# Substitutions in a nanobody against DNA polymerase III subunit theta

The target is DNA polymerase III subunit theta from Thorsellia: MKTEHNLAKLDTIAQQKLQVDMAASSVAYHEKYQQFVNLAEVSRNQPPELQSYFMERLDYYRQLSQTIGVLESIED

The starting binder is a nanobody (VHH): QVQLVESGGGLVQAGGSLRLSCAASGISVSLSIIGWYRQAPGKERELVAGISIDGIVIYYADSVKGRFTISRDNAKNTVYLQMNSLKPEDTAVYYCAAQNLSRSPKLYWGQGTQVTVSS

This is the structural model for those sequences.
Amino acid sequence: MKTEHNLAKLDTIAQQKLQVDMAASSVAYHEKYQQFVNLAEVSRNQPPELQSYFMERLDYYRQLSQTIGVLESIED
Amino acid sequence: QVQLVESGGGLVQAGGSLRLSCAASGISVSLSIIGWYRQAPGKERELVAGISIDGIVIYYADSVKGRFTISRDNAKNTVYLQMNSLKPEDTAVYYCAAQNLSRSPKLYWGQGTQVTVSS
């Protein structure tokens, strides 16, 4: 039996994109601070229909990371 | 240090409205992916609203869509959750959380603010 909440899964694209953005910003962070990250594995873990979106967001976050000052990156 | 402080919770009658605030320090909300989560007694914490760094992605859980609005004011370094048409089912502790591009990629959490909706 289908539930009336199957329409909620049609709206999961926004949630998936948010999670993809989090993954992309994480990769950009690791790259900026020369920390290991397996880009191929991260990309493969994203929903297949959002892998090109992931690469677009990664490019965006890579560029944004270049403009952020060093002091904001010190956490430890 | 990164700190998120929620405020604006309280007791409200069903059908009423509240605006929650999350004041951030140690990170810029303009460089953060922000989420509002809630946890009712005996339930798992759930994401109810989220917004990407540039705002092109906005998420709402189905249970709050059309009633809740996430927004931010970069000048005040603050994130908001406008909650309208509140129901008793919205009763929970509400938390803001952020993943910031300039910090280790993990969610930073506030301490939470209680929202109680009475019949």
């Amino acid at each position: 039996m289908k539930t009336e909440h199957n329409l909620a899964k049609l709206d999961t694209i926004a949630q998936q994109k948010l999670q993809v953005d989090m993954a992309a910003s994480s990769v950009a962070y690791h790259e900026k601070y020369q920390q290991f990250v397996n880009l191929a594995e991260v990309s493969r873990n994203q929903p297949p229909e959002l892998q090109s979106y992931f690469m677009e967001r990664l490019d965006y976050y890579r560029q944004l990371s270049q403009t952020i000052g060093v002091l904001e990156s010190i956490e430890d | 240090q990164v700190q998120l402080v929620e405020s604006g919770g309280g007791l409200v009658q069903a059908g009423g409205s509240l605006r929650l605030s999350c004041a951030a320090s140690g990170i810029s909300v303009s460089l953060s992916i922000i989420g509002w989560y809630r946890q009712a007694p005996g339930k798992e914490r759930e994401l109810v609203a989220g917004i990407s760094i540039d705002g092109i992605v906005i998420y709402y859980a189905d249970s709050v869509k059309g009633r809740f609005t996430i927004s931010r004011d970069n000048a005040k370094n603050t994130v908001y959750l406008q909650m309208n048409s509140l129901k008793p089912e919205d009763t929970a502790v509400y938390y803001c959380a952020a993943q910031n591009l300039s910090r280790s990629p993990k969610l930073y959490w506030g301490q939470g603010t209680q929202v109680t909706v009475s019949s």

The site is mostly helical. The binder's CDR1 loop rests on nonpolar target residues including Leu18, Met22 and Ile68. CDR2 meets the target around Ala14 to Asp21 and Arg57 to Tyr61, while CDR3 spans target Met22 to His30 and reaches the C-terminal tail. Numbering is sequential along each chain, with no antibody scheme.

All structures and effects here come from comparing computer predictions, and none is measured. Each variant is judged against the parent sequence, the best design at that point.

## Y59F + S102F

Y59F + S102F is predicted to bind much more weakly. In the parent, binder Tyr59 lies against target Ala14 and Gln15, while Ser102 only grazes the surface. Both lose a hydroxyl, and position 102 gains bulk. The variant cannot be placed reliably, so contacts offer no explanation.

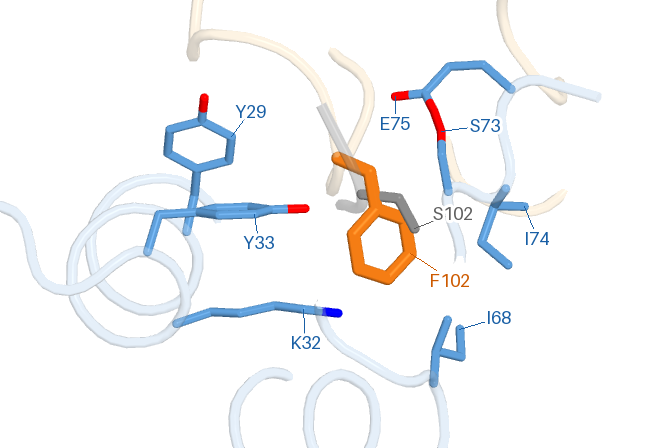
S102F near target Tyr29, Ile68 and Ser73, with the old side chain gray, the new one orange and target residues blue. Throughout, dashed lines are the polar contacts of just the one model drawn; only those that persist from model to model count as bonds in the text.

## I33S + S102T + P105V

Predicted binding is much weaker with I33S + S102T + P105V. The parent's Ile33 covers target Leu18, Asp21 and Met22, and its Pro105 sits against target Ser26, Tyr29 and His30. No dependable pose emerges, but losing nonpolar surface and proline's rigidity could both matter.

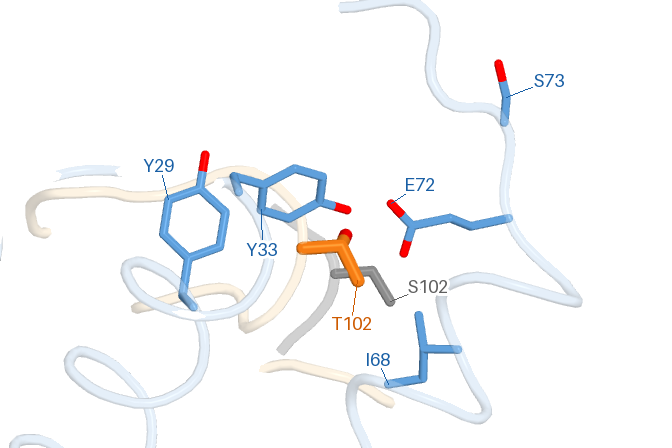
S102T beside target Tyr29, Ile68 and Glu72.

## S52A + V57T

S52A + V57T is expected to be a stronger binder and becomes the parent sequence. Binder position 52 remains marginal, while position 57 leaves target Ala14, Lys17 and Leu18 for glancing contact with target Tyr53 and Arg57.

The pose shifts: binder framework Leu47 meets target Gln15 and Leu18, binder Tyr59 reaches target Lys17, and binder Asp54 no longer sits near the like-charged target Asp21. These changes may outweigh packing lost by binder Leu31 and Ile56, though neither substitution can be credited alone.

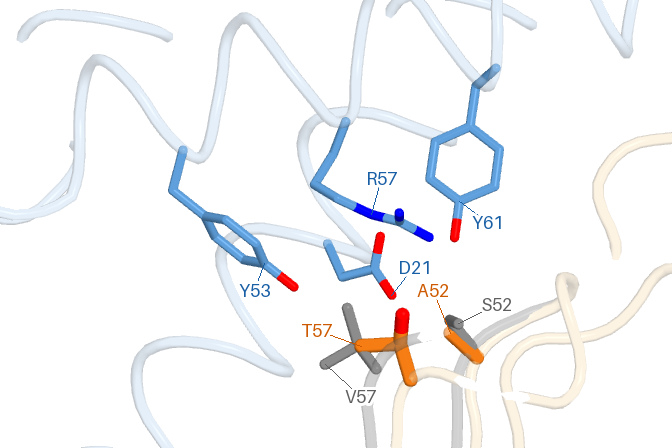
S52A + V57T near target Asp21, Tyr53 and Arg57, with the old binder overlaid on the new pose.

## I33T + L101E

I33T + L101E is a much poorer predicted binder. The parent's Leu101 nestles among target Ser25, Tyr61, Leu64 and Ile68, where burying a carboxylate is probably costly. Threonine also reduces the nonpolar surface facing target Met22. Without a reliable pose, both reasons are tentative.

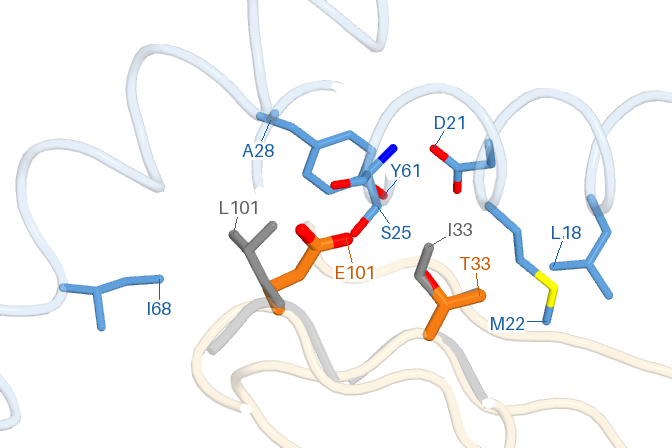
I33T + L101E overlaid on the parent's pose, near target Met22, Tyr61 and Ile68.

## I53M + L101I + S102G

Predicted binding is essentially unchanged by I53M + L101I + S102G, so the parent stays. Binder Met53 keeps the contacts with target Tyr61 and Leu64, Ile101 trades target Ser25 for Ser65, and binder Gly102 remains peripheral. This patch seems to tolerate similarly sized nonpolar side chains.

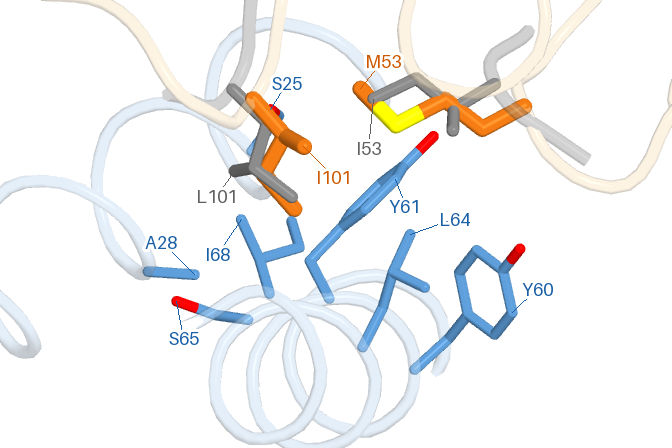
I53M + L101I against target Tyr61, Leu64 and Ile68.

## D54Q + L101N + R103Q

D54Q + L101N + R103Q is expected to be a far weaker binder. Glutamine cannot reproduce binder Asp54's salt bridge to target Arg57, and asparagine puts a short polar group where binder Leu101 packed. Binder Arg103 had little contact to lose. The variant's placement is uncertain.

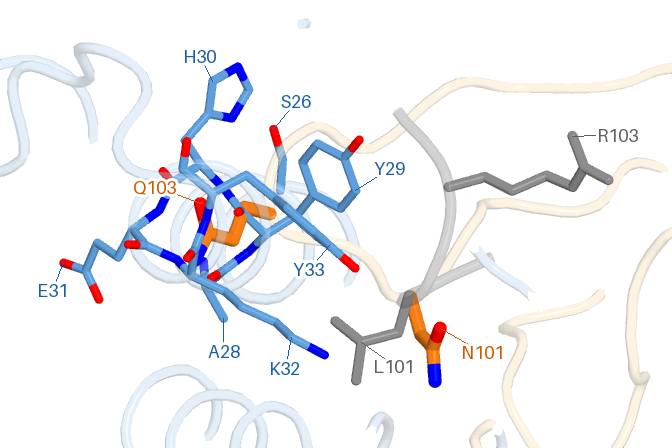
L101N + R103Q overlaid on the parent's pose, near target Ala28 and Tyr29.

## D54H + P105T

With D54H + P105T, predicted binding is much weaker. The binder gives up the negative charge facing target Arg57 and the proline ring against target Tyr29. Either could be responsible, and no trustworthy pose distinguishes them.

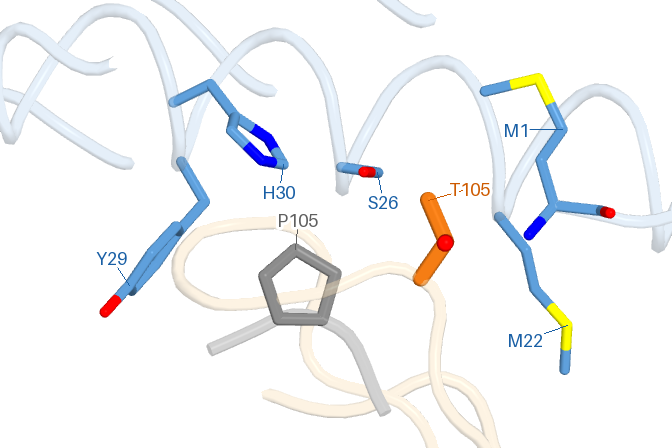
P105T overlaid on the parent's pose, beside target Ser26, Tyr29 and His30.

## D54L + Y59L

D54L + Y59L is predicted to bind far more weakly. This parent's Tyr59 hydrogen-bonds to target Asp21 and Tyr53. Leucine side chains can supply neither those bonds nor binder Asp54's salt bridge, which may be why no convincing pose appears.

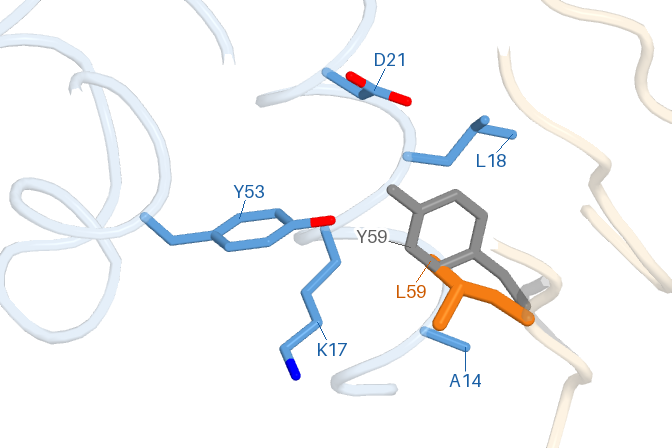
Y59L overlaid on the parent's pose, near target Lys17, Asp21 and Tyr53.

## L101V + R103Y

L101V + R103Y is a much poorer predicted binder. Binder Val101 retains target Tyr61 and Ile68 but loses Ser25 and Leu64, suggesting that it is too short for the space. Binder Tyr103, like the arginine, only brushes the target, although it could still affect the loop.

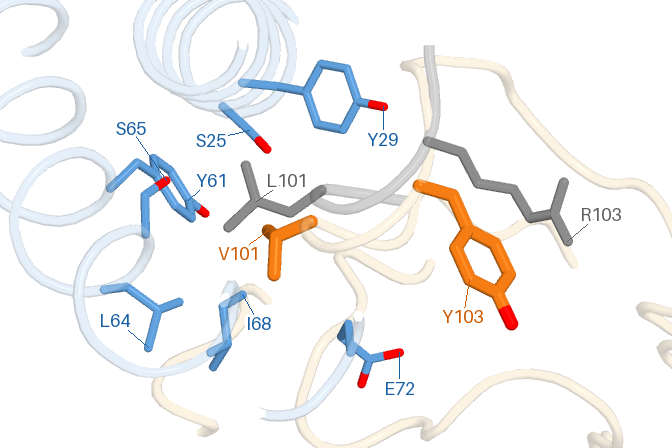
L101V + R103Y with target Tyr29, Tyr61, Leu64 and Ile68.

## I56R + L101R

I56R + L101R is predicted to bind much more tightly and becomes the parent sequence. Where leucine touched target Ser25, Tyr61, Leu64 and Ile68, binder Arg101 lies along target Ala28, Tyr29 and Ile68, hydrogen-bonding to Ser65 and the Ala28 backbone. Arginine plausibly fits because its long stem packs while its tip reaches oxygen acceptors.

Elsewhere, the backbone of binder Leu47 gains a hydrogen bond to target Gln15, and binder Thr57 settles against target Arg57. Binder position 56 has no persistent contact before or after, but an indirect contribution remains possible.

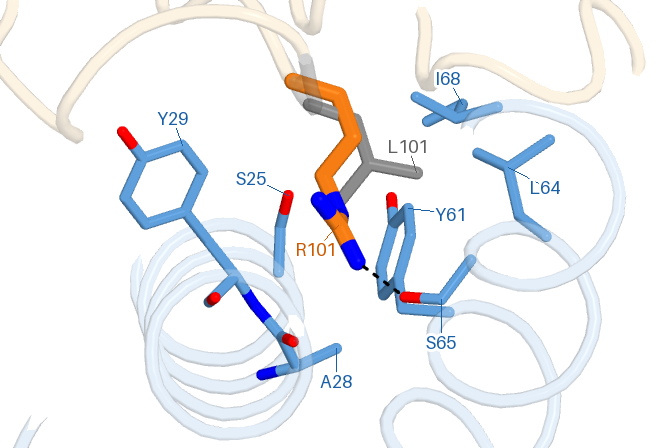
L101R among target Ala28, Tyr29, Ser65 and Ile68.

## T57W + Y59H + R101I

Predicted binding is far weaker for T57W + Y59H + R101I. Binder Trp57 leaves target Arg57 to touch Lys17 and hydrogen-bond to target Tyr53, while binder His59 retains only target Ala14. Binder Ile101 packs but loses arginine's hydrogen bonds. The new contacts apparently cannot offset the losses.

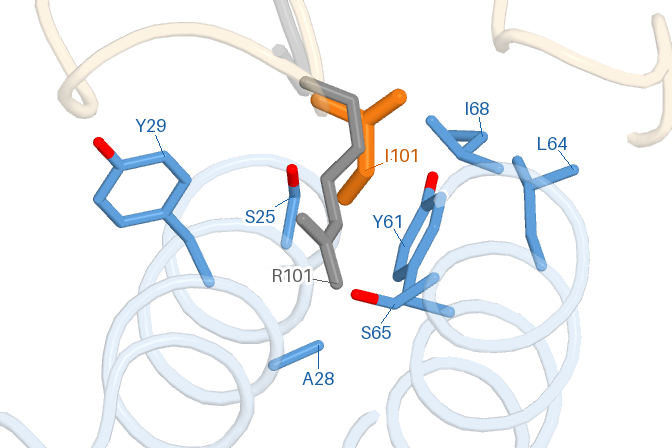
R101I near target Tyr61, Leu64 and Ser65.

## R101F + S104L + P105F

R101F + S104L + P105F is expected to be a much weaker binder. Bulky nonpolar groups in CDR3 remove the hydrogen-bond donor facing target Ser65 and the proline against target Tyr29. They may also distort the loop, but the pose is too uncertain to tell.

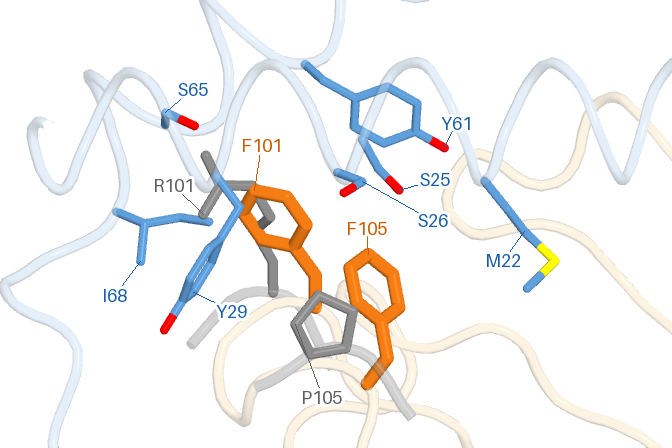
R101F + P105F with target Ser26, Tyr29 and Ser65.

## Q99Y + S102N + L107V

Q99Y + S102N + L107V is predicted to bind much more weakly. The parent's Gln99 and Leu107 both touch target Met22, and Gln99 hydrogen-bonds to its backbone. Disturbing this fit seems a likelier cause than changing the binder's peripheral Ser102, though no reliable pose confirms it.

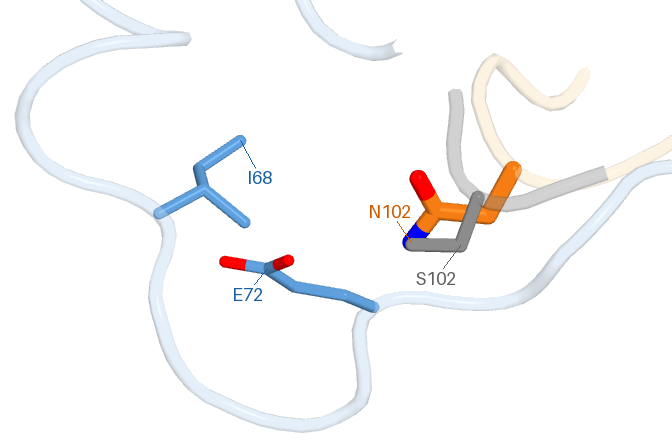
S102N beside target Ile68 and Glu72.

## G50L + R101K

G50L + R101K is a far poorer predicted binder. Lysine preserves binder Arg101's charge but lacks its reach and branched hydrogen-bonding tip. Leucine may also crowd target Leu18, which binder Gly50 just skirts. The pose is unresolved, so lysine alone cannot be blamed.

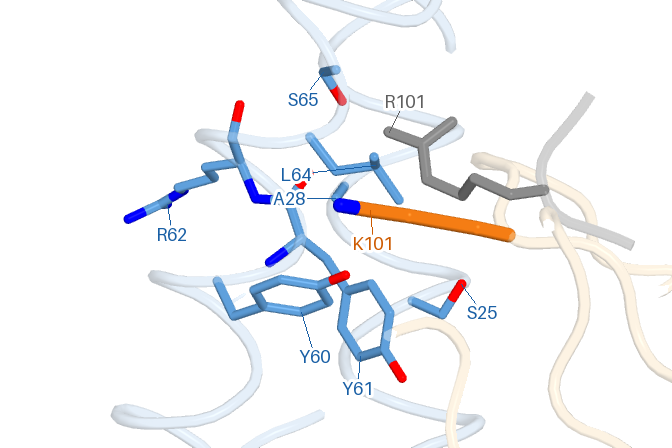
R101K overlaid on the parent's pose, near target Ala28, Tyr61 and Ser65.

## G35S + N100S + S102E

G35S + N100S + S102E is a better predicted binder and becomes the parent sequence. Binder Ser35 now lightly touches target Leu18, binder position 100 still lacks steady contact, and Glu102 remains at the rim, near target Leu71 and Ser73. These contacts explain little. Binder Arg101 now hydrogen-bonds to the backbone of target Tyr61 rather than Ala28, so the benefit may be indirect.

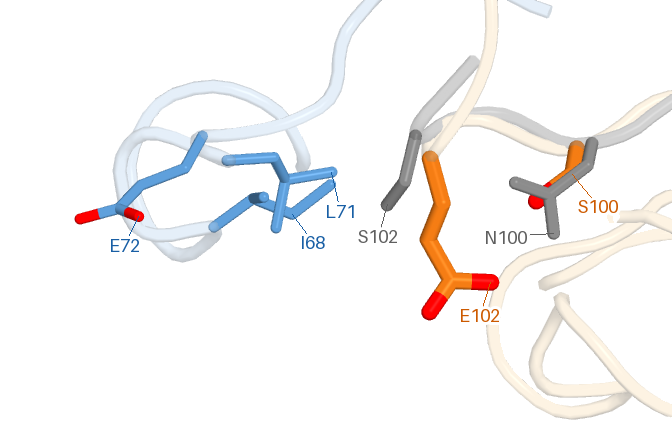
N100S + S102E with target Ile68, Leu71 and Glu72.

## D54V + R101L + P105T

Predicted binding is much weaker with D54V + R101L + P105T. The substitutions remove the charge paired with target Arg57, the donor to target Ser65 and the ring against target Tyr29. With no dependable pose, these losses cannot be ranked.

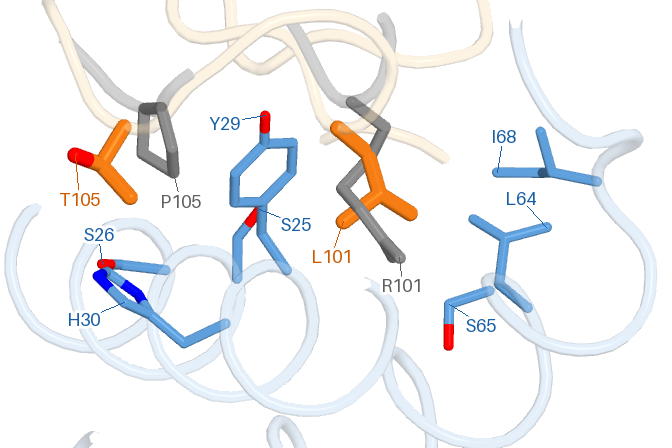
R101L + P105T near target Tyr29, His30 and Ser65.

## I53F + D54Q

I53F + D54Q is expected to be a far weaker binder. Phenylalanine adds bulk where binder Ile53 meets target Tyr61 and Leu64, and glutamine removes the charge facing target Arg57. Placement is unreliable, as in the other Asp54 variants, suggesting that the salt bridge helps anchor the binder.

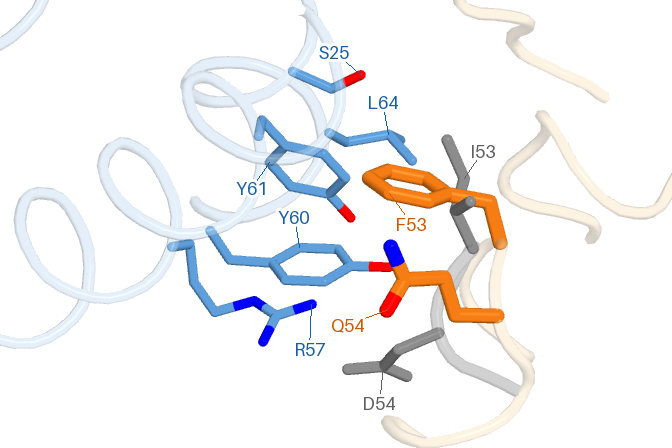
I53F + D54Q overlaid on the parent's pose, beside target Arg57, Tyr60 and Tyr61.

## Y59F + R101N

Y59F + R101N is predicted to bind much more weakly. Binder Phe59 keeps tyrosine's packing but, lacking the hydroxyl, loses the hydrogen bonds to target Asp21 and Tyr53. Binder Asn101 exchanges arginine's contacts for hydrogen bonding to target Ser25. Either change could account for the drop.

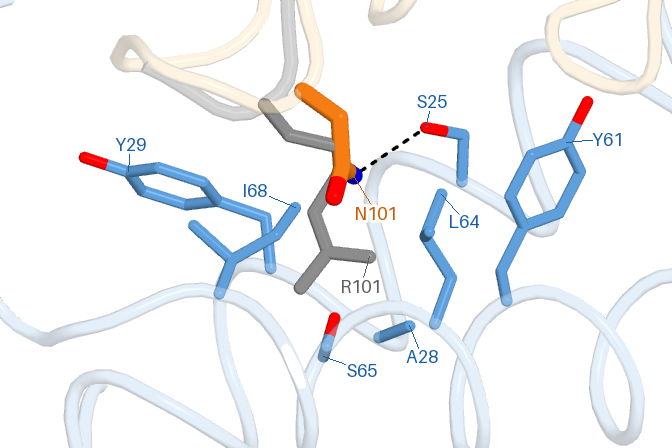
R101N among target Ser25, Ala28 and Ser65.

## I53Y + Y59L

I53Y + Y59L is a much poorer predicted binder. The binder's new Tyr53 adds a hydrogen bond to target Ser25 and contact with target Tyr60. Binder Leu59 still packs but cannot hydrogen-bond to target Asp21 or Tyr53. That loss may dominate, unless the larger ring at position 53 carries its own cost.

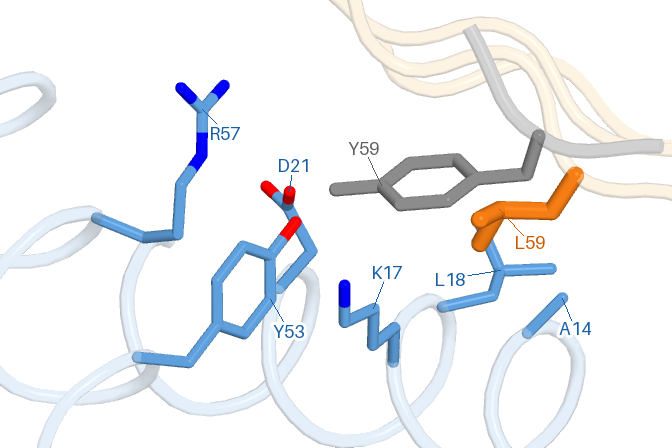
Y59L near target Leu18, Asp21 and Tyr53.

## The resulting design

The best design carries G35S + S52A + I56R + V57T + N100S + L101R + S102E and is predicted to bind much more tightly than the start. Its confidently modelled interface also includes a salt bridge from binder Lys106 and a hydrogen bond from binder Tyr108 to target Asp76.

Its sequence is: QVQLVESGGGLVQAGGSLRLSCAASGISVSLSIISWYRQAPGKERELVAGIAIDGRTIYYADSVKGRFTISRDNAKNTVYLQMNSLKPEDTAVYYCAAQSRERSPKLYWGQGTQVTVSS

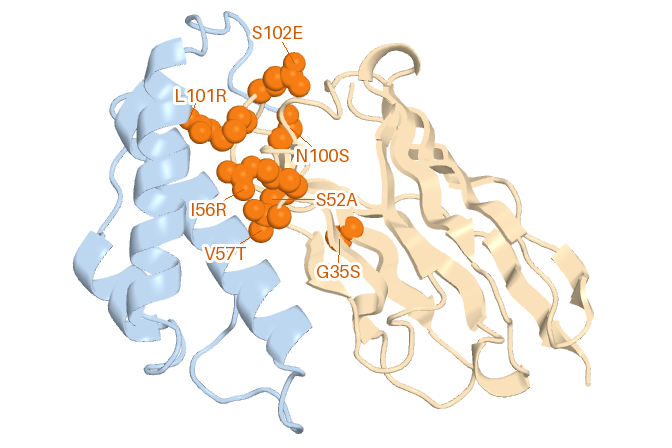
The final complex, with the target pale blue, the binder pale orange and side chains that differ from the start as orange spheres.

## What this target wants

Because substitutions always come in groups, preferences at single positions are inferences. The predictions favor precise polar contacts surrounded by packing: binder Asp54 opposite target Arg57, binder Tyr59 offering its hydroxyl to target Asp21 and Tyr53, and binder Arg101 reaching target Ser65 and nearby backbone.

Around these, they favor nonpolar binder residues at 33 and 47, isoleucine or methionine at 53, Gln99 and Leu107 against target Met22, and binder Pro105 against target Tyr29. The binder's rim position 102 appears more permissive.

The predictions disfavor variants that remove the binder's acid at 54, tyrosine at 59 or proline at 105, or that place a small or acidic side chain at 101.